How does a binder grip a patch of helices and loops where oily side chains sit among acidic ones and exposed backbone? It has to cover the greasy parts without stranding polar groups. The target here is an ABM domain-containing protein from Actinomycetota, and the binder is a nanobody.

Target sequence: MHAVVFQVDLKEGQEEKQVREELDQLIGFVETLPGFVRGTWVNDGRRGLSLVFFESEEAARNVAAGASMPPDSTVTLRSVDVYEVWGEAPR

Starting nanobody: QVQLVESGGGLVQAGGSLRLSCAASGSIDGFVFMGWYRQAPGKQRELVAAINYGGVPLYADSVKGRFTLSRDNAKNTVYLQMNSLKPEDTAVYYCNVFLGRRYWGQGTQVTVSS

This is the structural model for those sequences.
């Protein structure tokens, strides 16, 4: 199992409601990606980070390859990195 | 607001080819993702192929190596070349564009006979 880690900055002047609406639409798309297992999207009001888990390294690297956001997005993409999952704890 | 029109579906024998087209009625500049989904009877709609703003395509494992996504930005059109078709590819194919929200076409039927 591998995770794709996305880091973003929220653009100045963006309303939280608009950022959340854009995120909801993105989550709906991400859930349909090949090999998707689960995802977690976190935000502190200025920066966002997500862990999106895939069944295989190939699935994760295919998603990470060429990832970008259009200029008019509510966020700026800072980094996309692939990690092997070394452990998880339930609950 | 964007309207999507699919074309190119039909009946084809196994091993054959079809090319689907999806023309957008307005500018799709600034899209996040665009591509194709399909839904077979009794199944959930699934991603077939998509391309992100950076131009990198993604394919479902079941179609990898057989289907090719391409686009013509001047025409606001995305294409799906489907080769080596199998009966399992029988479905309604829907064009999708993610541009602030997700837009859907009405679908085009693809039927692959054995």
């Amino acid at each position: 199992m591998h995770a794709v880690v996305f880091q973003v900055d929220l653009k100045e002047g963006q309303e939280e409601k608009q950022v959340r609406e854009e995120l909801d639409q993105l989550i709906g798309f991400v859930e349909t990606l090949p090999g998707f297992v689960r995802g977690t999207w976190v935000n502190d009001g200025r920066r966002g980070l997500s862990l999106v888990f895939f069944e295989s390294e190939e699935a994760a690297r295919n998603v990470a390859a060429g990832a970008s956001m259009p200029p008019d997005s509510t966020v700026t993409l800072r980094s996309v990195d692939v990690y092997e999952v070394w452990g998880e704890a339930p609950r | 607001q964007v309207q999507l029109v699919e074309s190119g579906g039909g009946l084809v024998q196994a091993g054959g080819s079809l090319r689907l087209s999806c023309a957008a009625s307005g500018s799709i500049d600034g899209f996040v993702f665009m591509g194709w989904y399909r839904q077979a009877p009794g199944k959930q709609r699934e991603l077939v192929a998509a391309i992100n703003y950076g131009g990198v395509p993604l394919y479902a494992d079941s179609v990898k190596g057989r289907f090719t996504l391409s686009r013509d930005n001047a025409k606001n059109t995305v294409y799906l070349q489907m080769n080596s078709l199998k009966p399992e590819d029988t479905a309604v194919y829907y064009c999708n564009v993610f541009l602030g929200r997700r837009y859907w076409g009405q679908g085009t039927q693809v039927t692959v006979s054995s």

All structures and binding effects here are calculated and still await experimental testing. Numbering runs sequentially along each chain, not by an antibody scheme. Substitutions are always in the binder, and each design is compared with the working design, the best so far.

## Positions 33 and 100

In CDR1, F33 rests on target F29, while G100 in CDR3 only grazes target Q25. Suppose F33->Y/G100->T were present: would predicted binding be poorer?

No, better, and this becomes the working design. Y33 keeps the F29 contact, and T100 reaches target E22, P70 and S73. Filling the space beside glycine plausibly helps, though the substitutions share the credit.

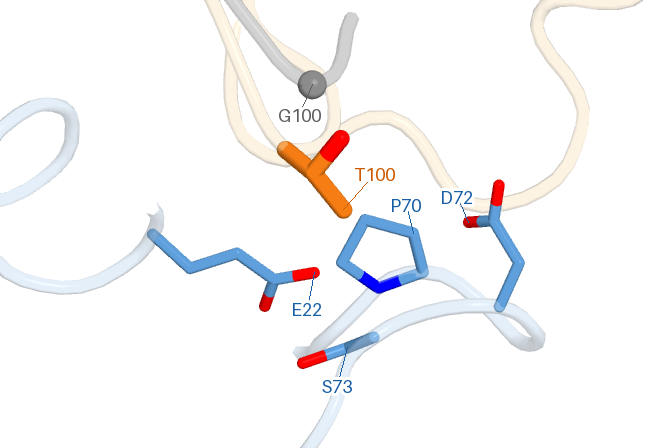
G100->T near target E22, P70, D72 and S73, with the old side chain gray, the new orange and target residues blue. These views use one predicted model apiece and draw its polar contacts as dashes; the text goes by what most predictions agree on, which may be fewer bonds.

## Positions 30 and 100

G30 in CDR1 skims the target's S68–P71 loop, and T100 meets target E22, P70 and S73. Would switching to G30->D/T100->Q improve our hit?

No, it is a large predicted setback. D30 lands beside target D72, where like charges probably repel, and Q100 retains only E22.

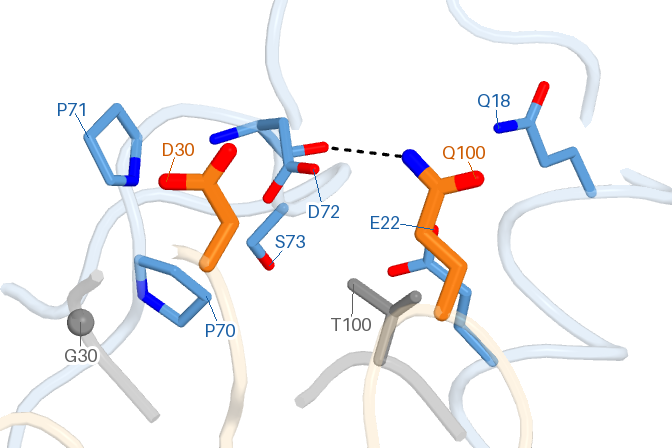
T100->Q and G30->D with target E22, P70, P71, D72 and S73.

## Position 102

R102 in CDR3 lies against target F29. Can you tell me if R102->Q compromises binding?

It doesn't; modelled binding strengthens, and Q102 is kept. It touches the same F29, so contacts don't explain the gain. A neutral side chain may be easier to bury there.

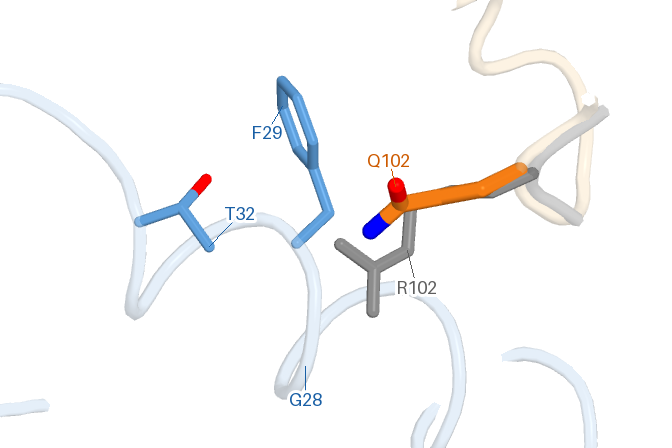
R102->Q beside target G28, F29 and T32.

## Positions 32 and 33

In CDR1, V32 brushes target S68 and P70, and Y33 leans on target F29. Should I expect V32->T/Y33->I to boost binding?

No, expect a steep decline. The binder can no longer be placed reliably, so its contacts are unknown. Losing the aromatic ring is one possible cause.

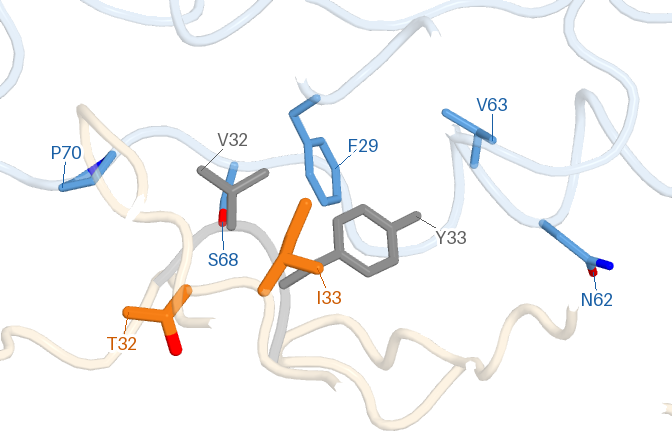
Y33->I and V32->T with target F29, N62, V63, S68 and P70.

## Positions 58 and 98

L58 in the CDR2 region touches target P34, N62 and V63; F98 in CDR3 covers target Q25, L26 and F29. Does L58->I/F98->L improve recognition?

Yes, predicted recognition improves, and both carry forward. I58 meets target L33, L98 keeps F29, and the Q102 backbone hydrogen-bonds to target Q25. The smaller leucine may let CDR3 settle closer.

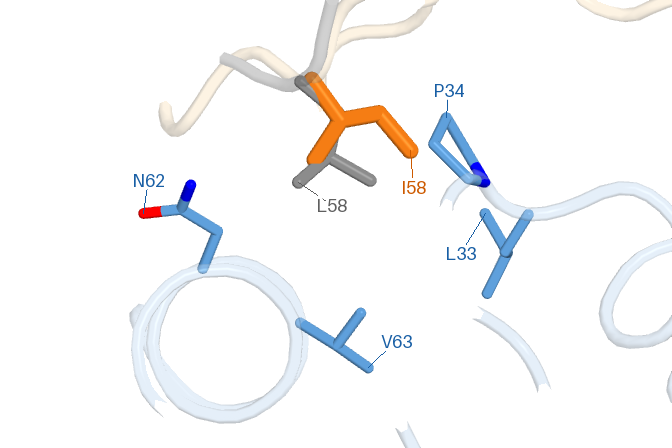
L58->I among target L33, P34, N62 and V63.

## Positions 58 and 96

I58 contacts target L33, and N96, at the base of CDR3, is just within reach of target F29. With I58->S/N96->T, would the binder be poorer?

Yes, it is predicted to be poorer. S58 touches target P34, and T96 finds no lasting partner. Either substitution could be responsible.

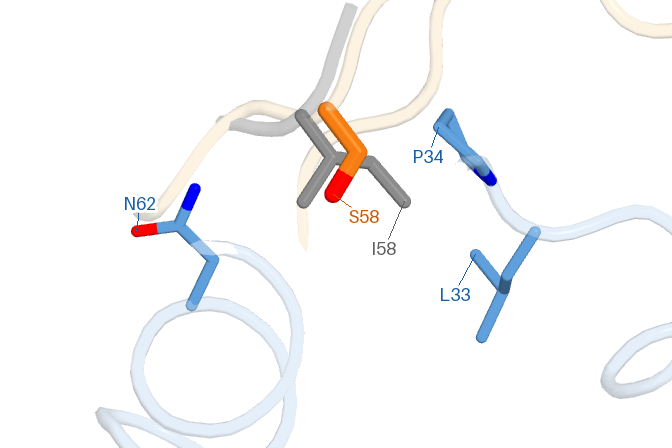
I58->S near target L33, P34 and N62.

## Positions 30 and 53

G30 skims target M69, P70 and P71, and Y53 in CDR2 grazes target S68. Would trading up or down be the result of adopting G30->S/Y53->P?

Down, and far down, in the calculation. S30 meets P70 and P71, while P53 hardly engages the target. The contacts offer little explanation, but losing glycine or adding proline could distort these loops.

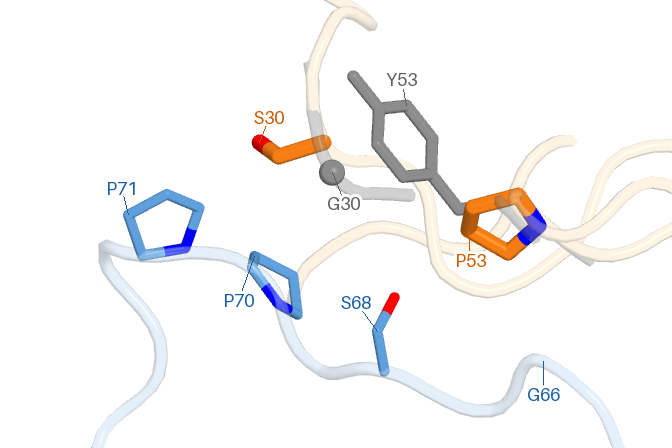
G30->S and Y53->P beside target G66, S68, P70 and P71.

## Positions 32 and 57

V32 sits against target P70, while P57 in CDR2 has no persistent contact. Does V32->I/P57->I compromise binding?

No, predicted binding is about the same, and the working design stays. I32 adds target M69, apparently to little effect, and I57 remains unengaged.

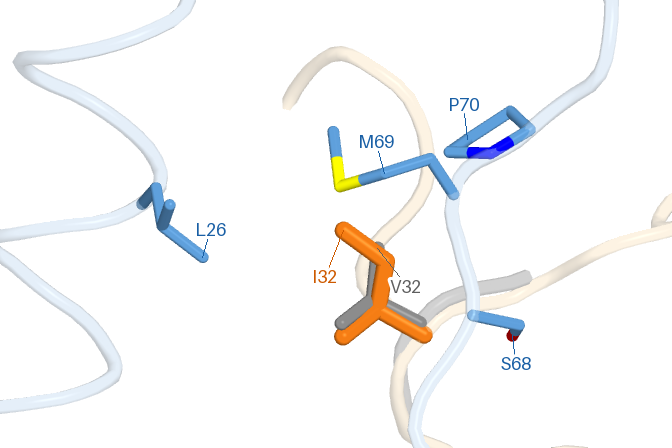
V32->I with target L26, S68, M69 and P70.

## Positions 29 and 96

The binder's D29, in CDR1, lightly touches target P71, as N96 does target F29. Should I expect a boost from D29->L/N96->T?

No, expect a sharp drop. L29 only brushes target P70 and P71, and T96 again lacks a steady partner. Both losing designs with T96 suggest a structural role for N96, without isolating it.

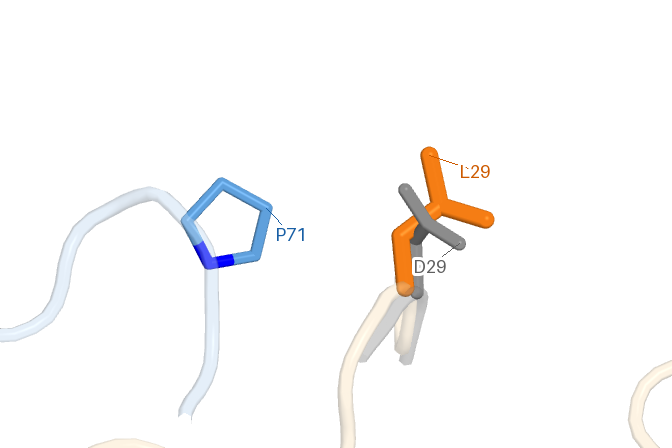
D29->L near target P71.

## Positions 54 and 100

G54 in CDR2 hydrogen-bonds to target G66, backbone to backbone, and T100 touches target E22, P70 and D72. Does G54->K/T100->G confer better recognition?

No, modelled recognition is much worse. K54 rests on target S68 without that bond, and G100 loses P70 and D72. Both losses probably matter.

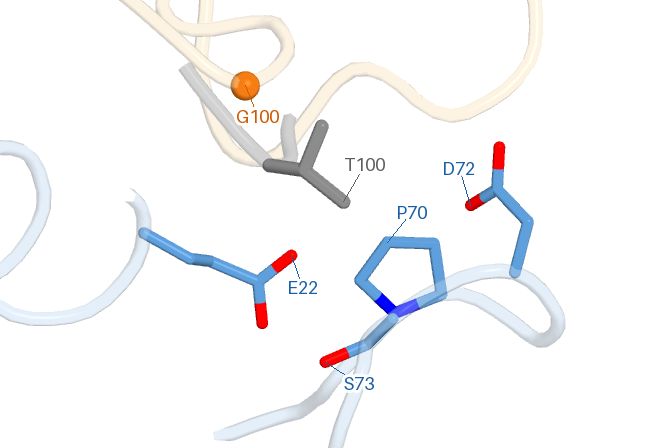
T100->G with target E22, P70, D72 and S73.

## Positions 52 and 102

N52 in CDR2 hydrogen-bonds to the target's A65 backbone and lies against G66; Q102 engages target Q25 and F29. Suppose N52->W/Q102->T were present: would binding suffer?

Yes, badly, by prediction. W52 reaches target L26, F29 and A67 but gives up the hydrogen bond. T102 bonds to Q25, yet both it and L98 lose F29. The bulky ring may displace its neighbours.

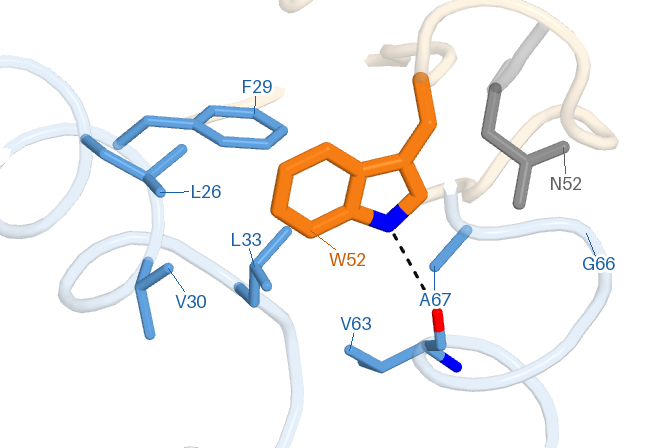
N52->W among target L26, F29, V30, L33, V63, G66 and A67.

## Position 52

N52 holds target A65 and G66 in the working design. Would N52->P alone be an improvement?

No, it is a major computed setback. P52 still touches G66 but cannot donate a hydrogen bond, and binder V56 loses target N62 and A65. The asparagine appears to anchor CDR2.

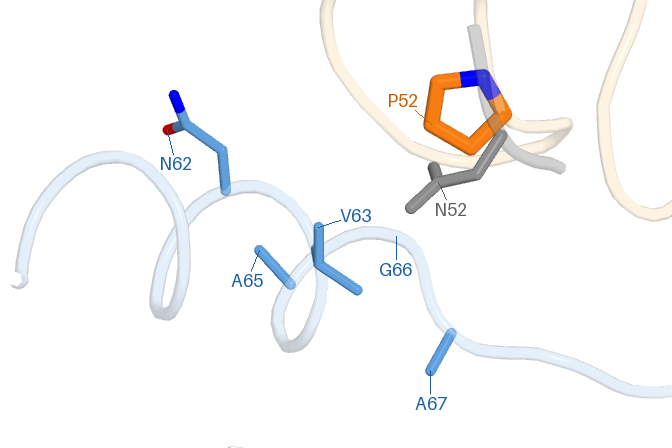
N52->P near target N62, V63, A65, G66 and A67.

## Positions 56 and 102

V56 in CDR2 contacts target N62 and A65; Q102 touches target F29 and bonds through its backbone to Q25. Can you tell me if V56->Y/Q102->R compromises binding?

Yes, predicted binding weakens. Y56 keeps only A65, while R102 adds a hydrogen bond to Q25 but trades F29 for G28. This fits the earlier preference for glutamine, though Y56 may contribute.

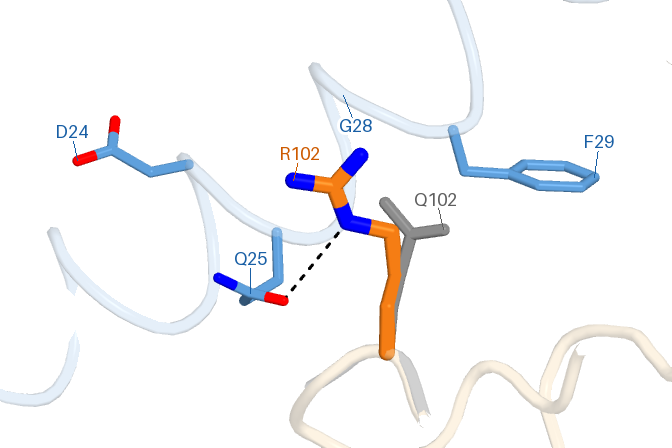
Q102->R beside target D24, Q25, G28 and F29.

## Positions 99 and 100

In CDR3, L99 grazes target P70, and T100 spans target E22, P70 and D72. Should I expect L99->M/T100->S to help?

No, expect a decline. M99 settles against P70, but S100 keeps only E22. Threonine's methyl group may be what holds the proline.

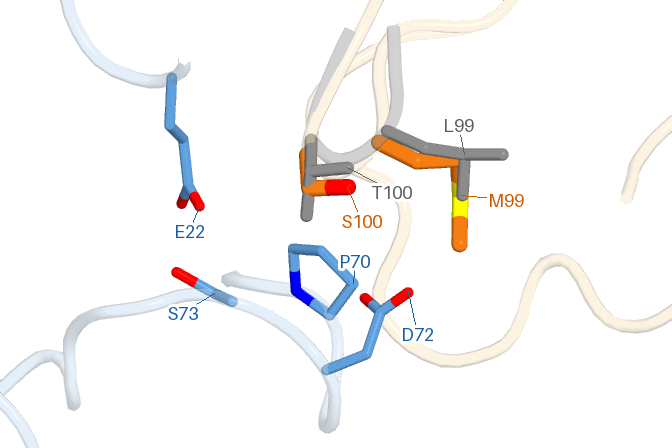
T100->S and L99->M with target E22, P70, D72 and S73.

## Positions 57 and 99

P57 has no regular partner, and L99 makes only glancing contact with target P70. Does P57->I/L99->R improve recognition?

Yes, predicted recognition improves, and both are kept. R99 lies along P70 and forms a salt bridge with target D72. That is the likelier cause, since I57 makes no steady contact and earlier appeared in a neutral design.

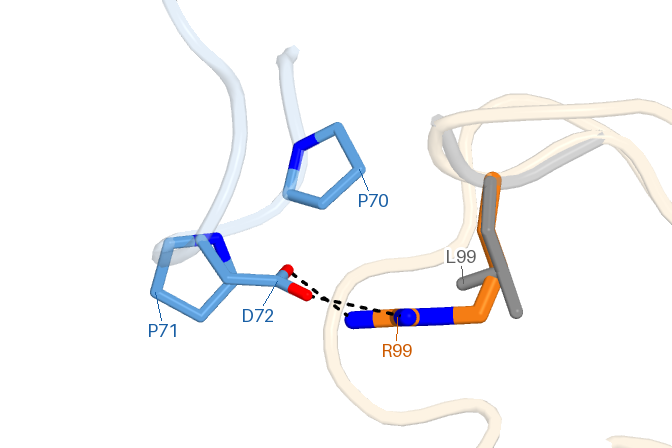
L99->R beside target P70, P71 and D72.

## Position 58

I58 now contacts target P34, N62 and V63. Suppose I58->N were present: would the binder be poorer?

No, it is predicted to be about as good, and I58 stays. N58 only skims those residues and L33, so close hydrophobic contact here seems dispensable.

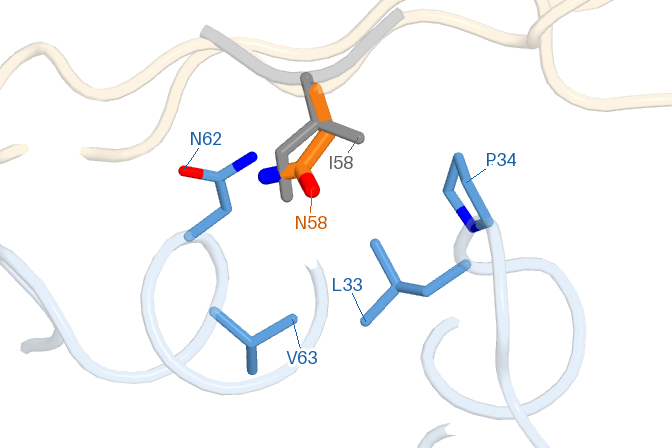
I58->N among target L33, P34, N62 and V63.

## Positions 52 and 96

N52 bonds to the target's A65 backbone, and N96 brushes target F29. Would swapping in N52->G/N96->L improve our hit?

No, the predicted setback is large. L96 gains firmer contact with F29, but G52 loses the hydrogen bond, as every replacement at 52 did.

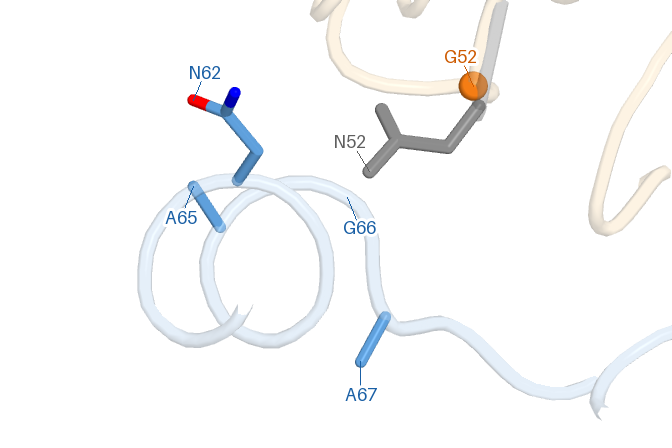
N52->G near target N62, A65, G66 and A67.

## What this target wants

The best design carries F33->Y/P57->I/L58->I/F98->L/L99->R/G100->T/R102->Q and is predicted to bind far better than the starting nanobody.

Final sequence: QVQLVESGGGLVQAGGSLRLSCAASGSIDGFVYMGWYRQAPGKQRELVAAINYGGVIIYADSVKGRFTLSRDNAKNTVYLQMNSLKPEDTAVYYCNVLRTRQYWGQGTQVTVSS

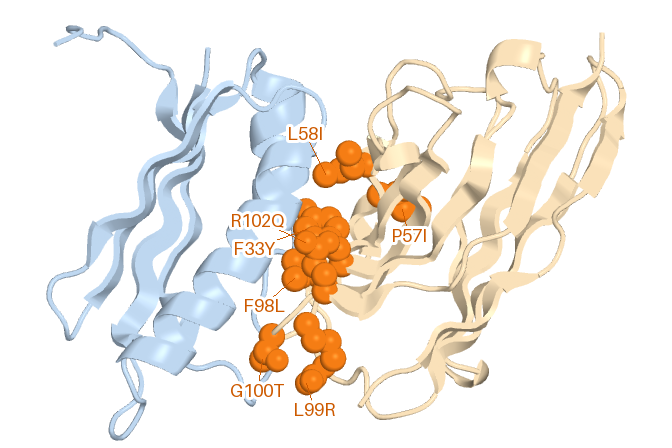
The final complex, target pale blue and binder pale orange, with side chains that differ from the start as orange spheres.

The predictions favor surrounding target F29 with uncharged side chains: aromatic Y33, aliphatic L98, neutral Q102 and framework Y37, which also hydrogen-bonds to target T32. Framework L47 covers target L33 and P34.

In CDR2 they favor a compact hydrogen-bond donor, N52, facing the target's A65 backbone, with small, hydrophobic V56 alongside. Position 58 accepts isoleucine or asparagine.

Around target P70 and D72, they favor hydrophobic V32, positively charged R99 and short, branched T100. Designs that replace N52 or T100, or put an acid near D72, all fare worse. So do those altering binder G30, G54 or N96, although those positions were only changed alongside others.